The target is a bacterial MaoC-like domain-containing protein. Its site combines loops with parts of helices and strands, offering nonpolar side chains, exposed backbone and several charges.

Target sequence: MQSVDVNELENFKGKDMGHSDWMQIDQNRINQFADATNDHQWIHINEEKAKAELPTKSTIAHGFLSLSLSVPLSAKIWTITGAKMIINYGLNKVRFINMVPVNSKVRMAVKINEVNKLDNGGTQVISEATLEIEGQDKPAYVAETIMVAFP

Starting minibinder, 91 residues: GVTEQEVKDKIDALDITASQKAELHKMATEAFAEKDPKEFRRAMIMVMLEIMNFIDEPDAGMTEEEKYQLLKDLAGGDDKALELTIILLNI

Predicted structure:
């Protein structure tokens, strides 16, 4: 894990920050996300039907469950120090590419694309976040994330 | 139904790279080698999903209606394969 002082963020433009450790997404987590969002579509929660009918032969995680992991997993790769406030401003885009079968292990890979000083005194960091799936060539998604740090 | 050659002809007509066409050809060959109808359906769902991965890159020159018709043609009358593919595209 890497710490970067807010005043040194400009030195990290274009830098590959590495990846997190692997994390397993189990059925309990998927069920909890379904309950939290009221998204109980059978592909996520009906283990028998999903095993019988889906090409994964298993339930799959919600795409947005996988996206929501970007924050905690990115925090295990690198952090900003010397800032009074760090704000998750959202995303420019996300492209979901591959299904995440239940009990898959996933990890985040982060590359810093842009570092911009803002008129309000914040420093904007735009990163490429890729959620990799153990044993698969294609990731779950690629996203362009936005954080703003205020010294 | 749909034949292996019809699927490969549809793949070849896409505005995608030669490498992407080669990958899809391999997947189609493997799908049509399946003897179990359920495994054939599963394999064809994966072919359709991967085609959508490639043609959803910056404008491949297809409208949403053309994309839907392509999926219908590839499903070859297997309404369940088409339904599952559409469900999985919206996860």
């Amino acid at each position: 894990m890497q710490s970067v002082d807010v005043n040194e963020l400009e030195n990290f433009k274009g830098k590959d920050m590495g990846h997190s450790d692997w994390m397993q997404i189990d059925q309990n987590r998927i069920n909890q996300f379904a309950d939290a969002t009221n998204d109980h579509q059978w592909i996520h929660i009906n283990e028998e039907k999903a095993k019988a009918e889906l090409p994964t032969k298993s339930t799959i995680a919600h795409g947005f469950l996988s996206l929501s992991l970007s924050v905690p997993l990115s925090a295990k790769i690198w952090t900003i120090t010397g800032a009074k406030m760090i704000i998750n401003y959202g995303l420019n885009k996300v492209r979901f590419i591959n299904m995440v079968p239940v009990n898959s292990k996933v990890r985040m890979a982060v590359k810093i694309n842009e570092v911009n000083k803002l008129d309000n005194g914040g420093t904007q960091v735009i990163s490429e976040a890729t959620l990799e799936i153990e044993g698969q060539d294609k990731p779950a998604y690629v996203a362009e994330t936005i954080m703003v740090a205020f010294p | 139904g749909v034949t292996e050659q019809e699927v490969k002809d549809k793949i070849d007509a896409l505005d995608i790279t030669a490498s992407q066409k080669a990958e899809l050809h391999k997947m189609a060959t493997e799908a049509f080698a399946e003897k179990d109808p359920k495994e054939f359906r599963r394999a064809m769902i994966m072919v359709m999903l991967e085609i959508m991965n490639f043609i959803d890159e910056p404008d491949a020159g297809m409208t949403e209606e053309e994309k839907y018709q392509l999926l219908k043609d590839l499903a070859g009358g297997d309404d369940k394969a088409l339904e599952l593919t559409i469900i999985l595209l919206n996860i």

At the start, the binder's third and fifth helices lie against target Leu54, Pro55 and Met99, while salt bridges reach target Glu53, Lys57, Arg95 and Lys138. All structures and binding outcomes here are computer predictions, not measurements. Each design modifies the baseline, the best binder so far.

## Design 1: R42K, E50F, I87Y

If we swap in R42K, E50F and I87Y, does the binder hold the target any differently?

Prediction: Yes, it loses some hold.

In helix 3, Lys42 keeps arginine's hydrogen bond to the target backbone at Ala52 but loses the one at Leu54, and Phe50 gives up the salt bridge to target Lys138. In helix 5, Tyr87 adds a hydrogen bond to target Gln41. Polar links to target Arg95 and Ile97 also disappear. The losses may outweigh the gain, but no single change can be blamed.

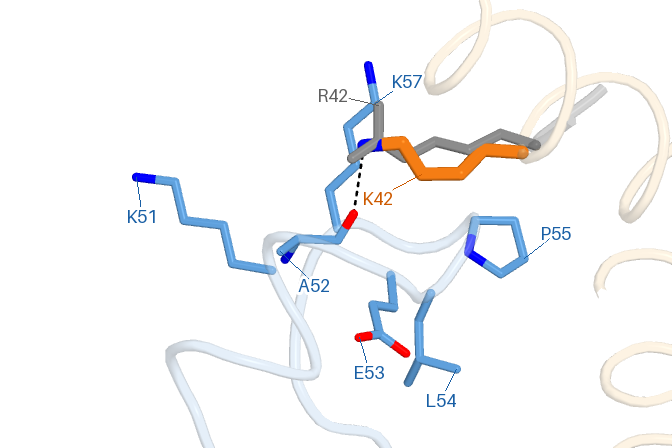
R42K, old side chain gray and new orange, with target Ala52, Leu54 and Pro55 in blue. Only one of the repeated predictions is pictured each time, with dashes for its possible hydrogen bonds; only those that persist from model to model count as bonds in the text.

## Design 2: M46L

True or false: M46L makes this a weaker binder.

Prediction: False; binding barely shifts.

Met46 in helix 3 touches target Pro55 and Met99, whereas the shorter leucine reaches only Pro55. The Met99 contact seems dispensable from this position. The baseline stays.

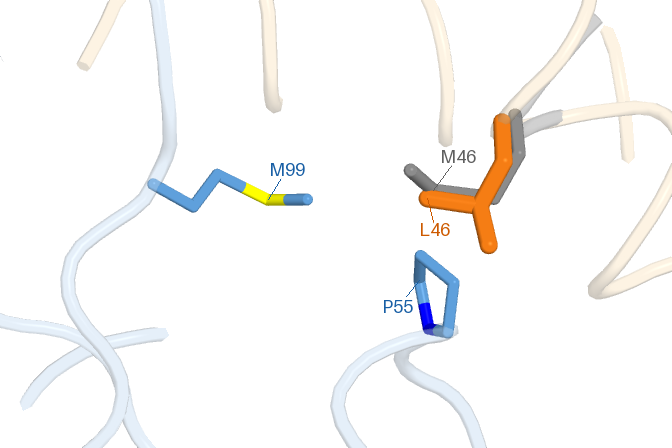
M46L beside target Pro55 and Met99.

## Design 3: E50Q

Is E50Q a gain-of-affinity change?

Prediction: No, affinity is essentially unchanged.

Gln50 still rests against target Lys138 but lacks glutamate's charge, so the salt bridge goes. That bridge apparently adds little, perhaps because binder Glu23 also pairs with this lysine.

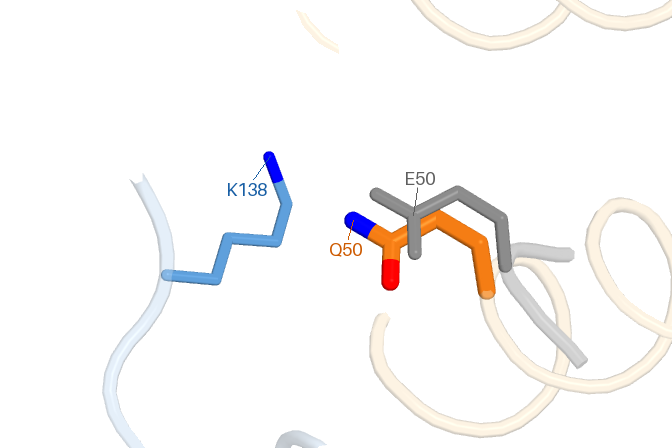
E50Q beside target Lys138.

## Design 4: L49F

How does L49F affect the bound state?

Prediction: It is about as stable as before.

Leucine and phenylalanine both meet target Met99 from helix 3, although neighbouring binder Glu50 now stops packing against target Lys138. There seems to be room for a ring, but no reward.

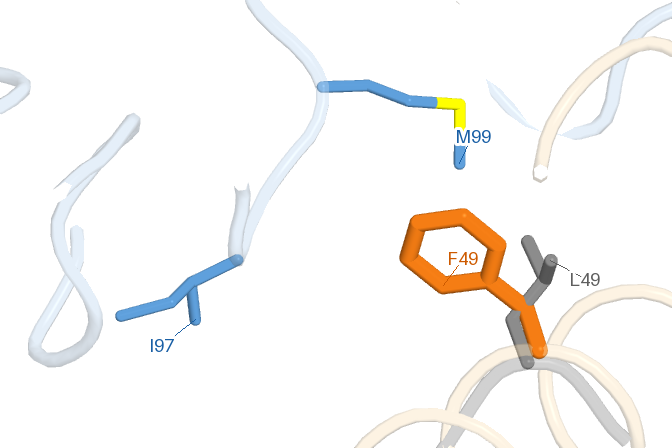
L49F with target Ile97 and Met99.

## Design 5: A18D, R42K, N53V

With A18D, R42K and N53V, does the binder's grip differ?

Prediction: Not really; it is much the same.

Position 18 in helix 2 makes no lasting target contact either way. Binder Lys42 again loses the bond to target Leu54. In helix 3, Val53 replaces asparagine's hydrogen bond to the backbone of target Ile97 with packing on that residue, and the bond to target Arg95 goes. Nonpolar contact may offset the lost bonds.

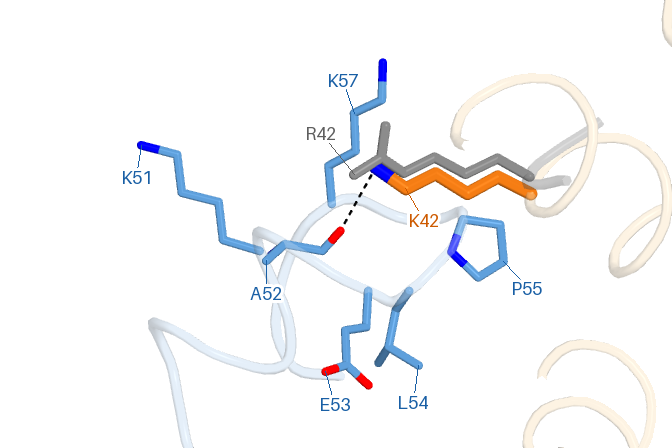
R42K with target Ala52, Glu53, Leu54 and Pro55.

## Design 6: L88M

True or false: L88M weakens binding.

Prediction: True, it becomes weaker.

Leu88 in helix 5 nestles against target Leu54, Pro55 and Met99. Methionine keeps those partners, but binder Arg42 loses its bond to the backbone of target Leu54. Branched leucine may fit this patch better than a longer, more flexible chain.

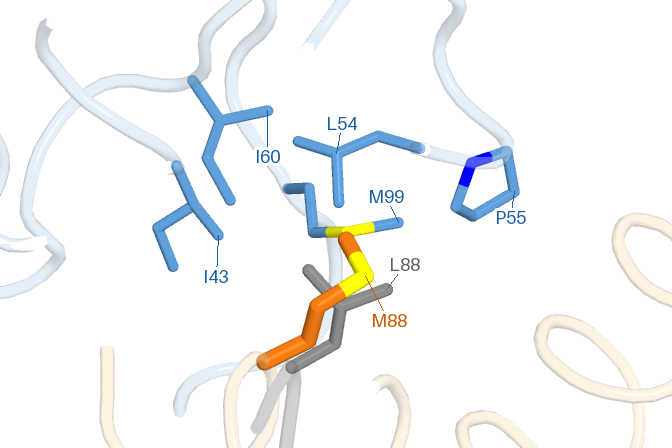
L88M among target Leu54, Pro55 and Met99.

## Design 7: R42I, I45L, N53D

Do R42I, I45L and N53D raise affinity?

Prediction: No, they reduce it.

Binder Ile42 touches target Glu53 and Pro55, but its side chain cannot hydrogen-bond as arginine did. Leu45 in helix 3 preserves the contact with target Pro55. Binder Asp53 trades bonds to target Arg95 and Ile97 for a salt bridge with target Lys138, which loses its pairing with binder Glu23. Lost hydrogen bonds are a plausible cause, though the changes are not separated.

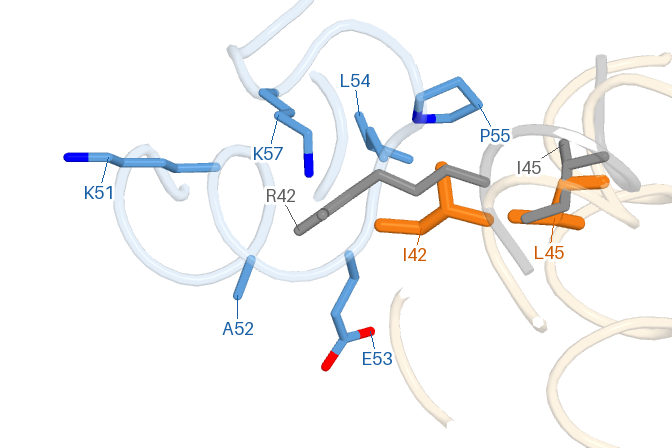
R42I and I45L with target Glu53, Leu54 and Pro55.

## Design 8: R42H

What does R42H do to the bound state?

Prediction: It stabilises it.

Binder His42 stays against target Leu54 and Pro55, and bonds to the target backbone at Glu53 instead of Ala52 and Leu54. Arginine placed a positive charge near target Lys57, and a mostly neutral histidine may relieve that repulsion. Lysine and isoleucine also avoided that close approach, in combinations that brought no gain, so the ring's fit and bonding may matter too. R42H enters the baseline.

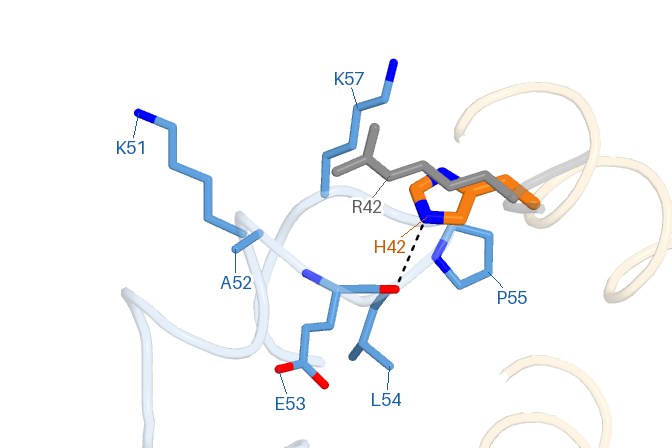
R42H with target Glu53, Leu54, Pro55 and Lys57.

## Design 9: I91Q

If we introduce I91Q, does the binder hold on any differently?

Prediction: Yes, it holds on better.

At the binder's C-terminus, Ile91 lay against target Ile60 and shared a backbone hydrogen bond with target Gly63. Glutamine only brushes these and nearby residues, while binder Leu49 gains contact with target Met99. A polar residue may suit a chain end, but the contacts do not clearly explain the result. I91Q is carried forward.

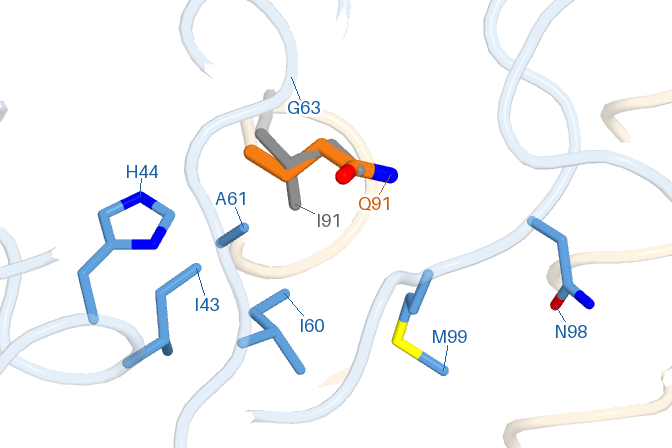
I91Q with target His44, Ile60, Gly63 and Met99.

## Design 10: F54Y

True or false: F54Y makes the binder weaker.

Prediction: False; binding hardly moves.

Phe54 in helix 3 has no lasting target contact, and tyrosine adds a hydrogen bond to target Lys138. Competition from water may leave that bond worth little. The baseline keeps phenylalanine.

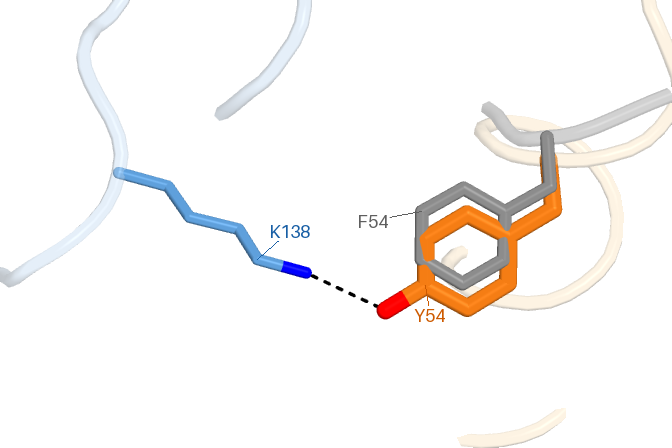
F54Y beside target Lys138.

## Design 11: E50L

Does E50L bring a gain in affinity?

Prediction: No, affinity stays about level.

Binder Leu50 keeps contact with target Lys138 without the salt bridge, and binder Asn53 loses its bond to target Ile97. As with glutamine, the negative charge appears optional. The baseline is unchanged.

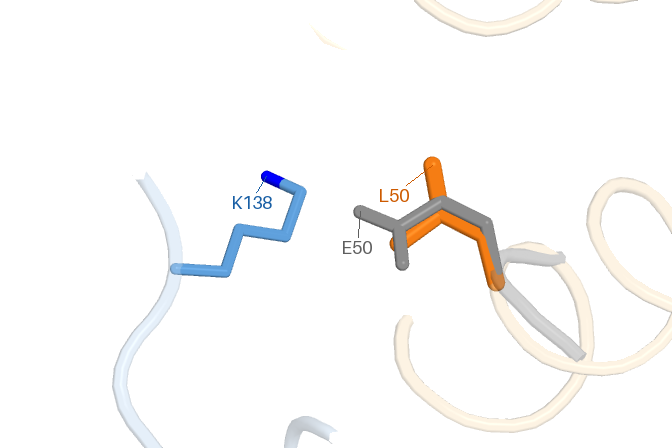
E50L beside target Lys138.

## Design 12: E50K, F54W, L88A

How would you characterise the impact of E50K, F54W and L88A?

Prediction: The bound state is greatly destabilised.

Binder Ala88 abandons target Ile43, Leu54 and Pro55 and only grazes Met99, which also loses binder Met46 and Leu49. Binder Lys50 replaces a salt bridge with a like charge that scarcely reaches target Lys138, and binder Trp54, like phenylalanine, finds no steady partner. Hollowing out the nonpolar interface is a likely cause, although L88A is not tested alone.

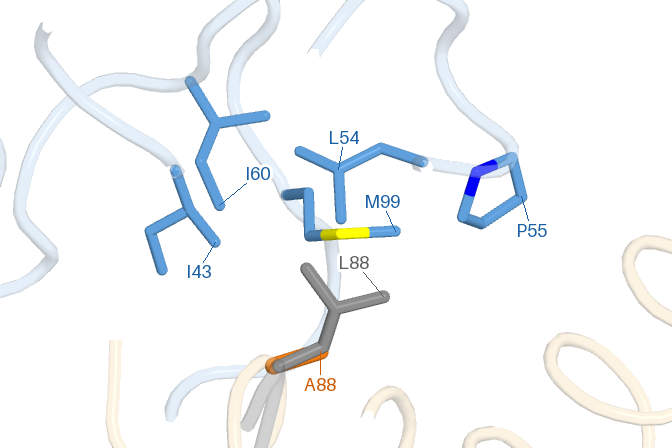
L88A among target Ile43, Leu54, Pro55 and Met99.

## Design 13: K38M

If we swap in K38M, does the hold change?

Prediction: Not really; it is about the same.

Lys38 in helix 3 hydrogen-bonds to the backbone of target Ala52, which methionine merely skims. That bond seems expendable, and the baseline stands.

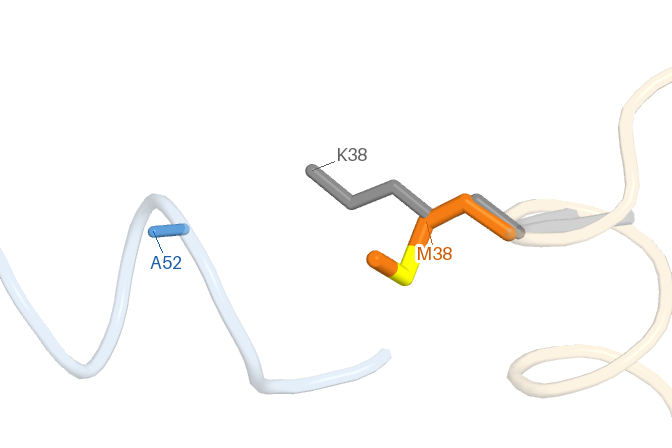
K38M beside target Ala52.

## Design 14: K38M, E50L, Y68K

True or false: K38M, E50L and Y68K together weaken binding.

Prediction: False, binding becomes stronger.

As before, binder Met38 gives up the bond to target Ala52, and binder Leu50 meets target Lys138 without a salt bridge. Position 68 in helix 4 has no steady target contact before or after. Binder Asn53 shifts its hydrogen bond along the target backbone from Ile97 to Phe96, and binder Gln91 settles against target Ile60.

K38M and E50L were each neutral alone, so the gain may come from Y68K or from the combination; the contacts cannot say which. All three join the baseline.

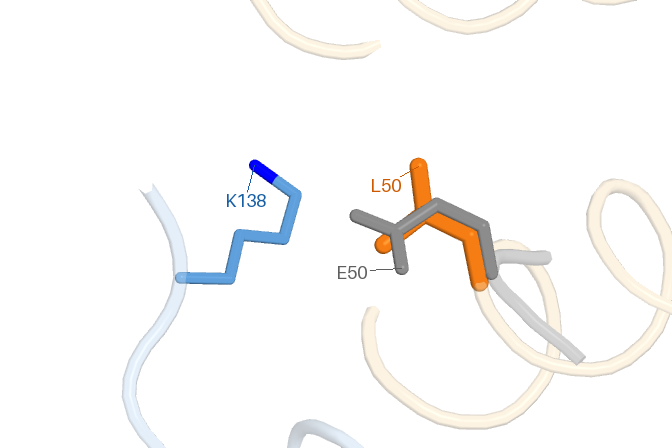
E50L with target Lys138.

## Design 15: L88D

Is L88D a gain-of-affinity change?

Prediction: No, it reduces affinity sharply.

Binder Leu88 covered target Leu54, Pro55 and Met99. With aspartate, the binder cannot be placed reliably, so there are no new contacts to read. Burying a short, charged side chain against this nonpolar patch is probably costly. Leucine stays.

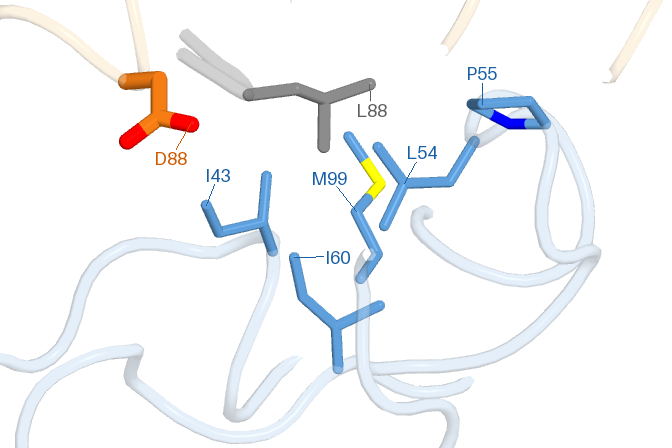
L88D with target Leu54, Pro55 and Met99.

## What the target wants

The best overall is design 14, carrying K38M, R42H, E50L, Y68K and I91Q. It is predicted to bind far better than the start, with a confidently modelled interface.

Final sequence: GVTEQEVKDKIDALDITASQKAELHKMATEAFAEKDPMEFRHAMIMVMLLIMNFIDEPDAGMTEEEKKQLLKDLAGGDDKALELTIILLNQ

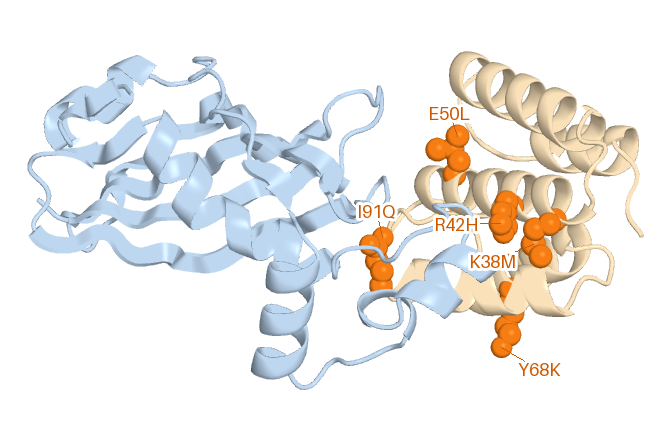
The final complex, with the target pale blue, the binder pale orange and side chains that differ from the start as orange spheres.

The predictions favor nonpolar cover over target Leu54, Pro55 and Met99, supplied by binder Ile45, Met46, Leu49 and especially Leu88. They favor histidine at binder position 42, where it both packs and bonds to backbone, and glutamine at 91. Binder Leu84 and Ile87 extend the packing to target Trp42 and Ile43, while binder Asn53 bonds to the backbone of target Phe96.

Binder Glu23, Glu39, Glu57 and Lys80 pair with target Lys138, Lys57, Arg95 and Glu53 respectively, though none is tested directly. Binder position 50 accepts glutamate, glutamine or leucine, and an extra polar bond to target Lys138 brings no evident gain. Above all, the predictions argue against putting a more flexible, smaller or charged side chain in place of binder Leu88.